# Pairing a strand and covering a helix on Pcc1

How does one small protein satisfy both an exposed strand edge, which needs backbone hydrogen bonds, and a greasy helical surface interrupted by charges? That is the problem posed by our target, the transcription factor Pcc1 from Acidilobus, and we approach it with a 90-residue minibinder. Every structure and effect here comes from a model that predicts and rates the interface, and none is confirmed by experiment.

Here is the target, possibly one domain of the full protein: MIEVRVEVGDPATSASVVDSLNVDNKLTPKGVTATCQQEGSLVICKVRVKECDDPRRVLTARNTIDDLLINLRASLASIRALKGSEG

And here is the starting binder: MSEEEGRRILREILDEQERRIEELERRASSGEERRLLERARRYLEEAREFAEKNPHVIVYLSPEDRESDSPAFFELAAYALYRAAAALSQ

Folding the sequences together gives this model.
């Protein structure tokens, strides 16, 4: 299991990011799961890979990790742009 | 979590991953496994550079998931650390 923890600065931001990511995570391929949760101002995403000895399974999991991180970055950038205007 | 604590945790994770690479290299039984571990080493080197600048992003490989003894899964974990650091440093 691989766990990504990101400090985003405030609980409203972490909640919004988690909600966005969990919608996308429902579409993970077989043998790979991705789930995200909030802990205060932290976003915590867990990626589990079944049968990780199979290189083909690992390659599939790599794509899932890429998609998760792209979506997380996009969500953070969008929220931070709005918060910057609130200054 | 303070930036100082984040950096400390991150250094511990990266140091542990380097120790794991050394163990897996000693046990590697094929050229493919060695190539996977070589890529993992490069990913960890790059991740360390990014991670020192971004202590708010921490990637763990869970010790309880010992299925990660394979060089392929370890390369995936190193890739995840590198990608998280690179993607979120902006």
């Amino acid at each position: 299991m691989i766990e990504v923890r990101v400090e985003v600065g405030d609980p409203a931001t972490s909640a919004s990011v988690v909600d966005s990511l969990n919608v996308d995570n429902k579409l993970t391929p077989k043998g790979v799961t991705a789930t995200c949760q909030q802990e205060g101002s932290l976003v915590i995403c867990k990626v589990r890979v079944k049968e990780c000895d199979d290189p083909r399974r690992v390659l599939t999991a790599r794509n899932t990790i890429d998609d998760l991180l792209i979506n997380l970055r996009a969500s953070l950038a969008s929220i931070r742009a709005l918060k910057g205007s609130e200054g | 979590m303070s930036e100082e604590e984040g950096r400390r945790i991150l250094r511990e994770i990266l140091d542990e991953q380097e120790r794991r690479i050394e163990e897996l290299e000693r046990r590697a039984s094929s050229g493919e496994e060695r190539r996977l571990l070589e890529r993992a080493r490069r990913y960890l080197e790059e991740a360390r550079e990014f991670a020192e600048k971004n202590p708010h992003v921490i990637v763990y490989l869970s010790p309880e998931d010992r299925e990660s003894d394979s060089p392929a899964f370890f390369e995936l974990a190193a890739y995840a650390l590198y990608r998280a650091a690179a993607a979120l440093s902006q």

The binder's strand runs along target residues Met1 to Glu7. Its fourth helix lays hydrophobic side chains against target Ile2, Ile65 and Leu69, and makes salt bridges to target Arg62 and Asp66. Each mutant is made from the current lead, the best design so far, and compared with it.

## The strand edge and the hydrophobic face

We begin with G6R and Y60R. Binder Gly6 has no stable target contact, while Tyr60 pairs its backbone with target Glu3 and lies against Glu3 and Arg5. Predicted binding is about the same, so the starting design stays. Arg6 only grazes target Glu7, and Arg60 keeps the backbone bond but brings its positive charge near target Arg5.

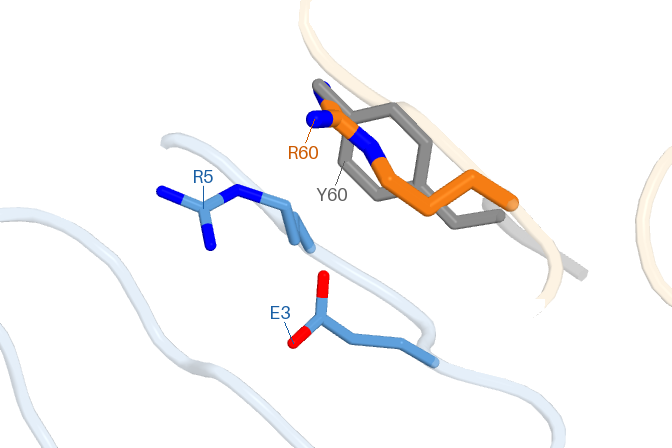
Y60R beside target Glu3 and Arg5, with the old side chain gray, the new one orange and target residues blue. These views use one predicted model apiece and draw its polar contacts as dashes; the discussion ignores those that don't recur across predictions.

The next mutant combines Y60T, at that same tyrosine, with D65E, where the aspartate skims target Met1 and Arg48. It is predicted to leave binding essentially unchanged and is set aside. Thr60 retains the backbone pairing, and Glu65 hydrogen-bonds to the backbone of target Met1 and Ile2. The aromatic ring at position 60 appears dispensable.

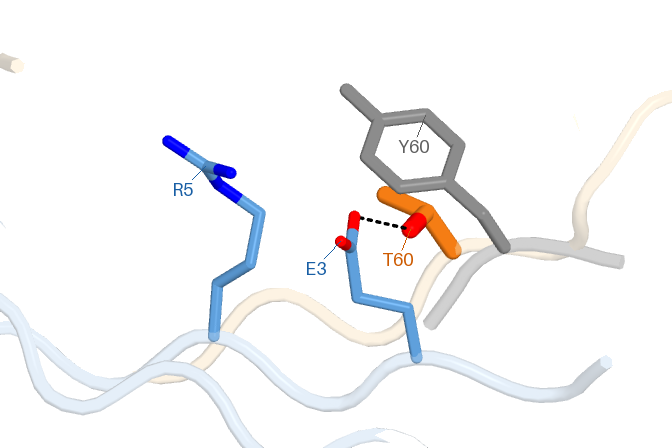
Y60T with target Glu3 and Arg5.

Now take Y60Q, S68E, A80K and L88A together. Beyond the strand tyrosine, binder Ser68 brushes target Cys52, Ala80 rests on target Ile2 and Ile65, and Leu88 meets target Val6, Leu72 and Arg73. The combination is predicted to weaken binding and is dropped. No reliable placement emerges. Burying a lysine or shortening the leucine could be responsible, but we cannot separate them.

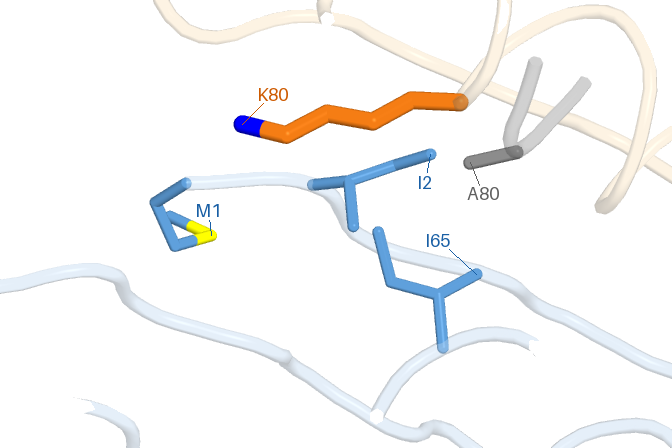
A80K with target Met1, Ile2 and Ile65.

What about M1I with L76S? The binder's Met1 hardly reaches target Glu7, whereas Leu76 nestles among target Ile2, Val58, Ala61, Arg62 and Ile65. This pair is also predicted to weaken binding, and we leave it behind. The docking is uncertain, plausibly because a small polar serine cannot fill the leucine's hydrophobic hollow.

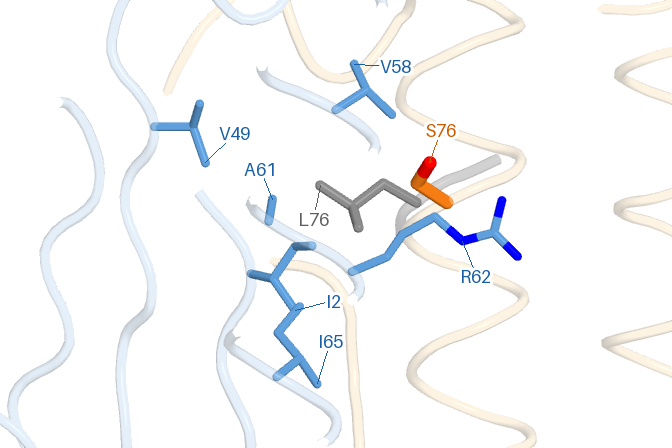
L76S among target Ile2, Val49, Val58, Ala61, Arg62 and Ile65.

S68M and S70R replace loop serines that lightly touch target Cys52 and, for Ser70, Asp53. Predicted binding hardly moves, and the current lead stands. Met68 grazes target Met1 and Arg70 leans on target Asp53, peripheral contacts that seem to add little.

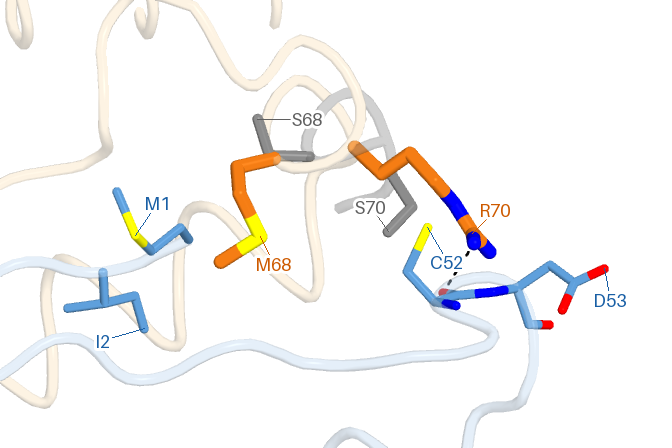
S70R and S68M near target Met1, Ile2, Cys52 and Asp53.

## The ends of the fourth helix and the neighboring strand

Consider G6R, L36Y, H56Q and A87I. Binder Gly6 and Leu36 make no lasting target contact, His56 pairs its backbone with target Glu7, and Ala87 just reaches target Leu69 and Arg73. Together they are predicted to strengthen binding, and all enter the current lead.

Ile87 now presses against target Leu69 and Arg73, and binder Gln90 also meets that arginine. Tyr36 and Gln56 touch the target only faintly, and Arg6 finds no stable partner in this model. The larger hydrophobic side chain at 87 is a plausible contributor, though it is not tested alone.

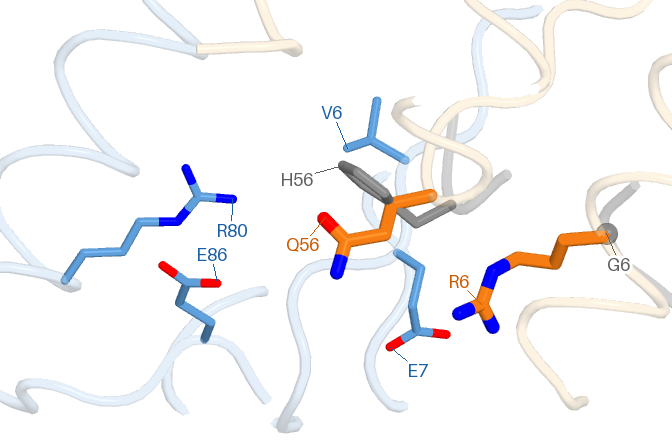
H56Q and G6R with target Val6, Glu7, Arg80 and Glu86.

Next come I58L and S70D. Binder Ile58 pairs with the backbone of target Arg5, and Ser70 brushes target Cys52 and Asp53. The prediction is for much the same binding, so neither is kept. Asp70 has no consistent contact, while Leu58 preserves the pairing, as we might expect of a bond made by the main chain.

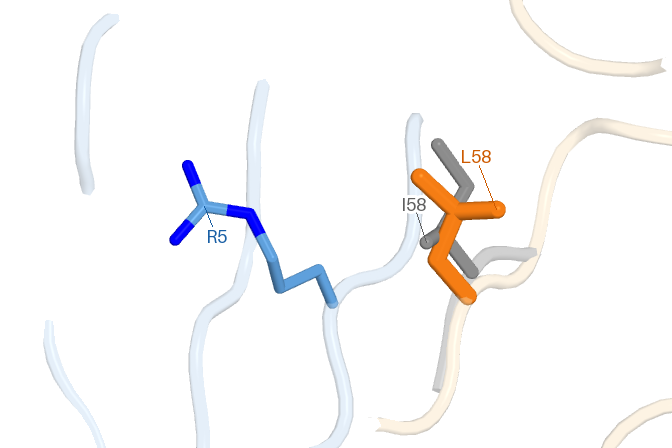
I58L beside target Arg5.

With R66L and F73M, we change a third-helix arginine that has no regular target partner and a phenylalanine lying on target Ile2 and Cys52. The mutant is predicted to strengthen binding and becomes the current lead. Met73 keeps both neighbors. Binder Tyr36 and Leu76 gain target Val58, although Leu76 leaves target Ile2 and Ile65. A flexible side chain may let the helix settle differently, but either mutation could matter.

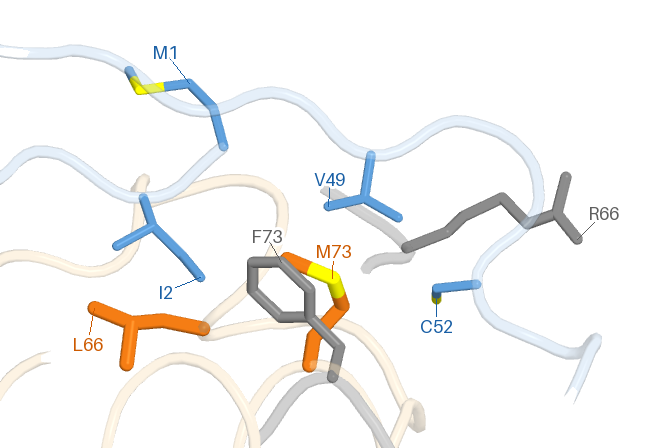
F73M and R66L with target Met1, Ile2, Val49 and Cys52.

Y60R now returns, accompanied by E3D. The binder's own Glu3 makes no steady contact, and Tyr60 pairs with target Glu3 while resting on target Arg5. These mutations are predicted to strengthen binding, and both carry forward.

Asp3 stays off the interface. Arg60 adds a salt bridge to target Glu3, perhaps outweighing repulsion from target Arg5, and binder Ala72 gains target Cys52. The earlier Y60R mutant lacks that bridge, so the arginine's value may depend on its surroundings.

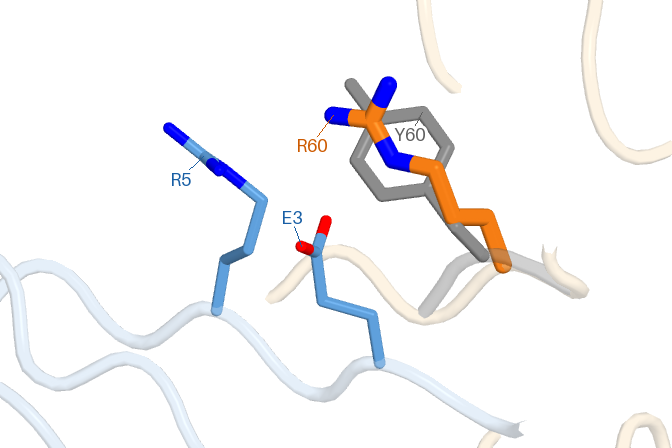
Y60R with target Glu3 and Arg5.

Then we have D69E and I87A. Binder Asp69 is a loop residue without a target partner, and Ile87 covers target Leu69, Ile70 and Arg73. The pair is predicted to weaken binding and is discarded. Glu69 remains unengaged, and Ala87 scarcely reaches the target helix, which supports the idea that bulk at 87 is useful.

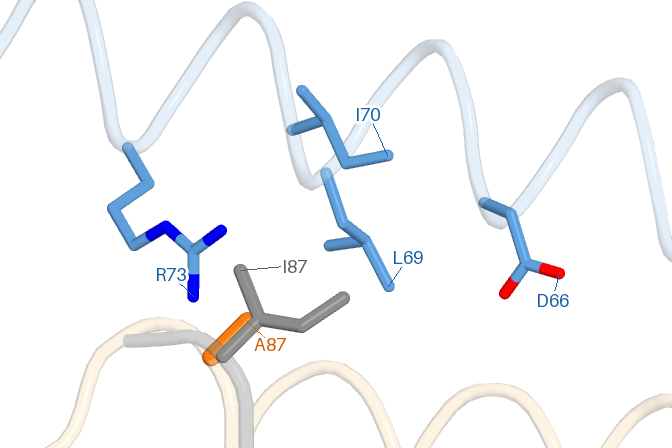
I87A opposite target Asp66, Leu69, Ile70 and Arg73.

At the other end of the helix, A72I alone enlarges the alanine touching target Cys52. It is predicted to weaken binding greatly, so alanine stays. Ile72 reaches target Asp53 and Val58, but binder Met73 and Ala77 lose target Ile2. The branched side chain probably wedges this end of the helix out of its seat.

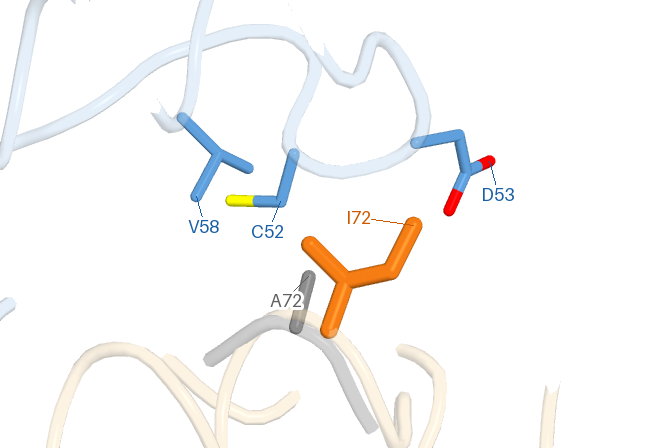
A72I with target Cys52, Asp53 and Val58.

## Along the target's first residues

R6K and R60Q replace two binder arginines. In the current lead, Arg6 has come to form a salt bridge with target Glu7, while Arg60 holds target Glu3 through both backbone and charge. This mutant is predicted to weaken binding sharply and is dropped.

The binder shifts: Lys6 loses its partner, Gln60 only skims target Glu3, and Gln56 loses its backbone bond to target Glu7. The arginines may help hold the two ends of the strand pairing in this design.

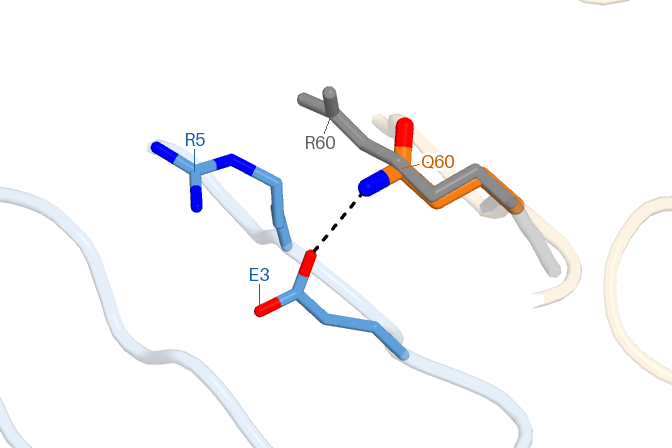
R60Q beside target Glu3 and Arg5.

M73L is a single mutation of the methionine lying against target Ile2 and Cys52. Leucine is predicted to strengthen binding and joins the current lead. It retains only target Cys52, so the contacts do not explain the gain. Its shape or lower flexibility may suit the site.

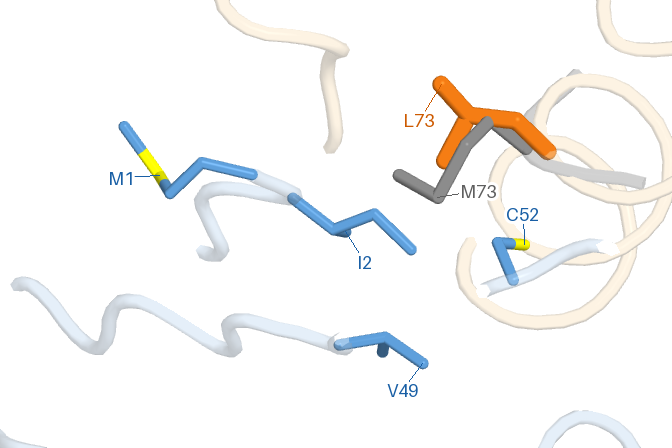
M73L with target Met1, Ile2, Val49 and Cys52.

Now combine R6K, Q56L, R60T and A80V. Binder Arg6 and Gln56 engage target Glu7, Arg60 grips target Glu3, and Ala80 sits on target Ile65. The set is predicted to weaken binding severely, and none of it is kept.

Val80 adds contact with target Ile2, but the salt bridges and backbone bonds to target Glu3 and Glu7 disappear. Threonine at 60 is tolerated in the earlier mutant, where its backbone bond survives, so frayed pairing is a likelier cause than threonine itself.

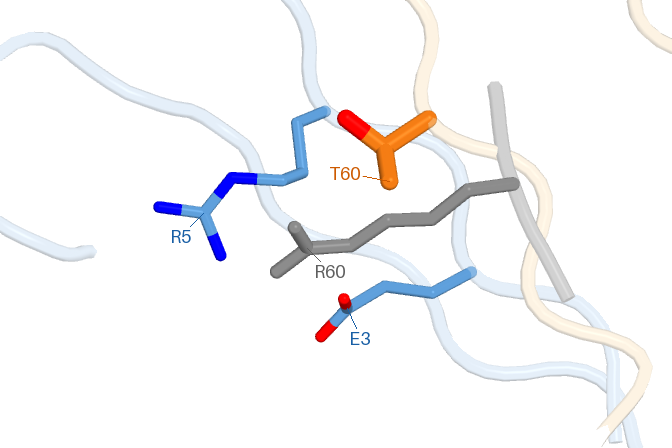
R60T with target Glu3 and Arg5.

In E32A with D65P, binder Glu32 starts out grazing target Pro55, and Asp65 hydrogen-bonds to the backbone of target Met1. A large weakening of binding is predicted, and the current lead holds. Neither replacement keeps a contact, and binder Arg6 loses its salt bridge. Proline may distort the third helix as well as removing the hydrogen bond.

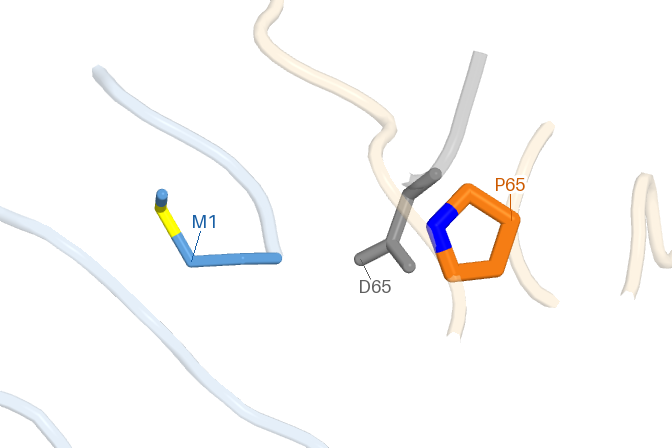
D65P near target Met1.

## The helical face and the scaffold behind it

L10S, F50L and D69L alter the binder's first helix, second helix and a loop, all at positions without stable target contacts. They are predicted to strengthen binding and are carried forward. The new residues also stay off the target, while binder Leu88 gains target Val6 and some other packing is lost. The contacts offer no clear explanation.

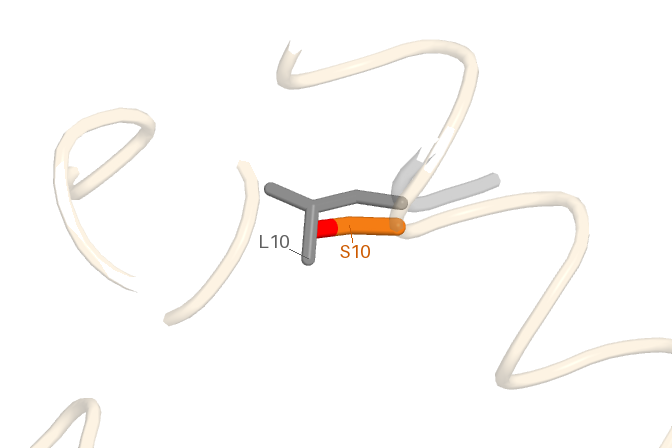
L10S, with no target residue close enough to draw.

L76P, Y79R, R83W and L88E all fall on the fourth helix. Binder Leu76 and Leu88 occupy patches around target Ile2 and Leu72, respectively, while Tyr79 hydrogen-bonds to target Asp66 and Arg83 pairs with its charge. The mutant is predicted to weaken binding drastically and is set aside. It cannot be placed with confidence. Likely causes include proline disrupting the helix, glutamate facing hydrophobic residues and the loss of the Arg83 salt bridge.

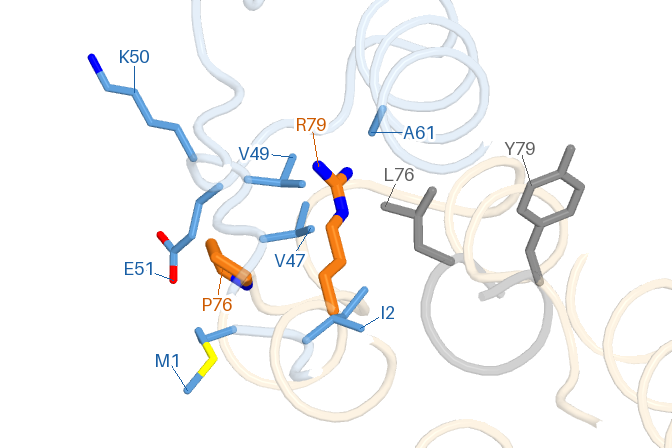
L76P and Y79R laid onto the earlier design's pose, with target residues including Ile2, Val49 and Ala61.

E16G and E49I replace glutamates in the binder's first and second helices, neither in regular contact with the target. They are predicted to weaken binding substantially and are not adopted. The replacements make no stable contacts either, leaving the loss unexplained at the interface. Glycine may destabilize its helix.

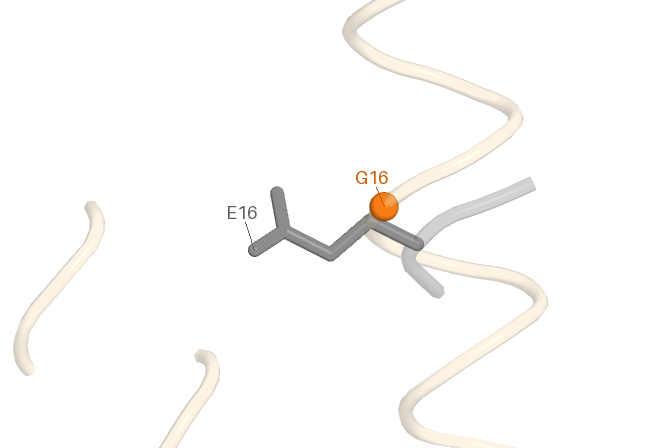
E16G, with no target residue near enough to show.

## The interface as a whole

The best design is the one that acquires L10S, F50L and D69L. Relative to the start, it also carries E3D, G6R, L36Y, H56Q, Y60R, R66L, F73L and A87I, and the full set is predicted to strengthen binding greatly.

Here is its sequence: MSDEERRRISREILDEQERRIEELERRASSGEERRYLERARRYLEEARELAEKNPQVIVRLSPEDLESLSPALFELAAYALYRAAAILSQ

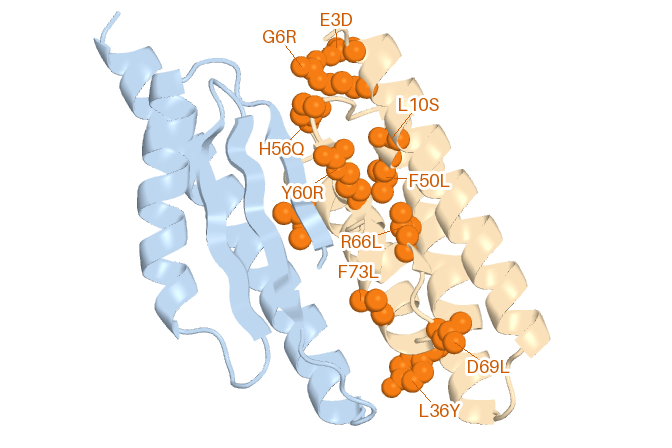
The final complex, with the target pale blue, the binder pale orange and side chains that differ from the start as orange spheres.

So what does Pcc1 want? The predictions favor backbone pairing from binder positions 56, 58, 60 and 62, supported by arginines at 6 and 60 facing target Glu7 and Glu3, and a hydrogen-bond acceptor at 65 for target Met1.

On the binder's fourth helix, they favor leucines at 73, 76 and 88 and isoleucine at 87, with small alanines retained at 72, 80 and 84. The charges have polar partners: binder Tyr43 and Glu75 for target Arg62, and binder Tyr79 and Arg83 for target Asp66.

They argue against bulk at 72. Less directly, because those mutations come in groups, they also argue against polar residues in the hydrophobic patches, proline or glycine within helices, and changes that loosen the strand pairing.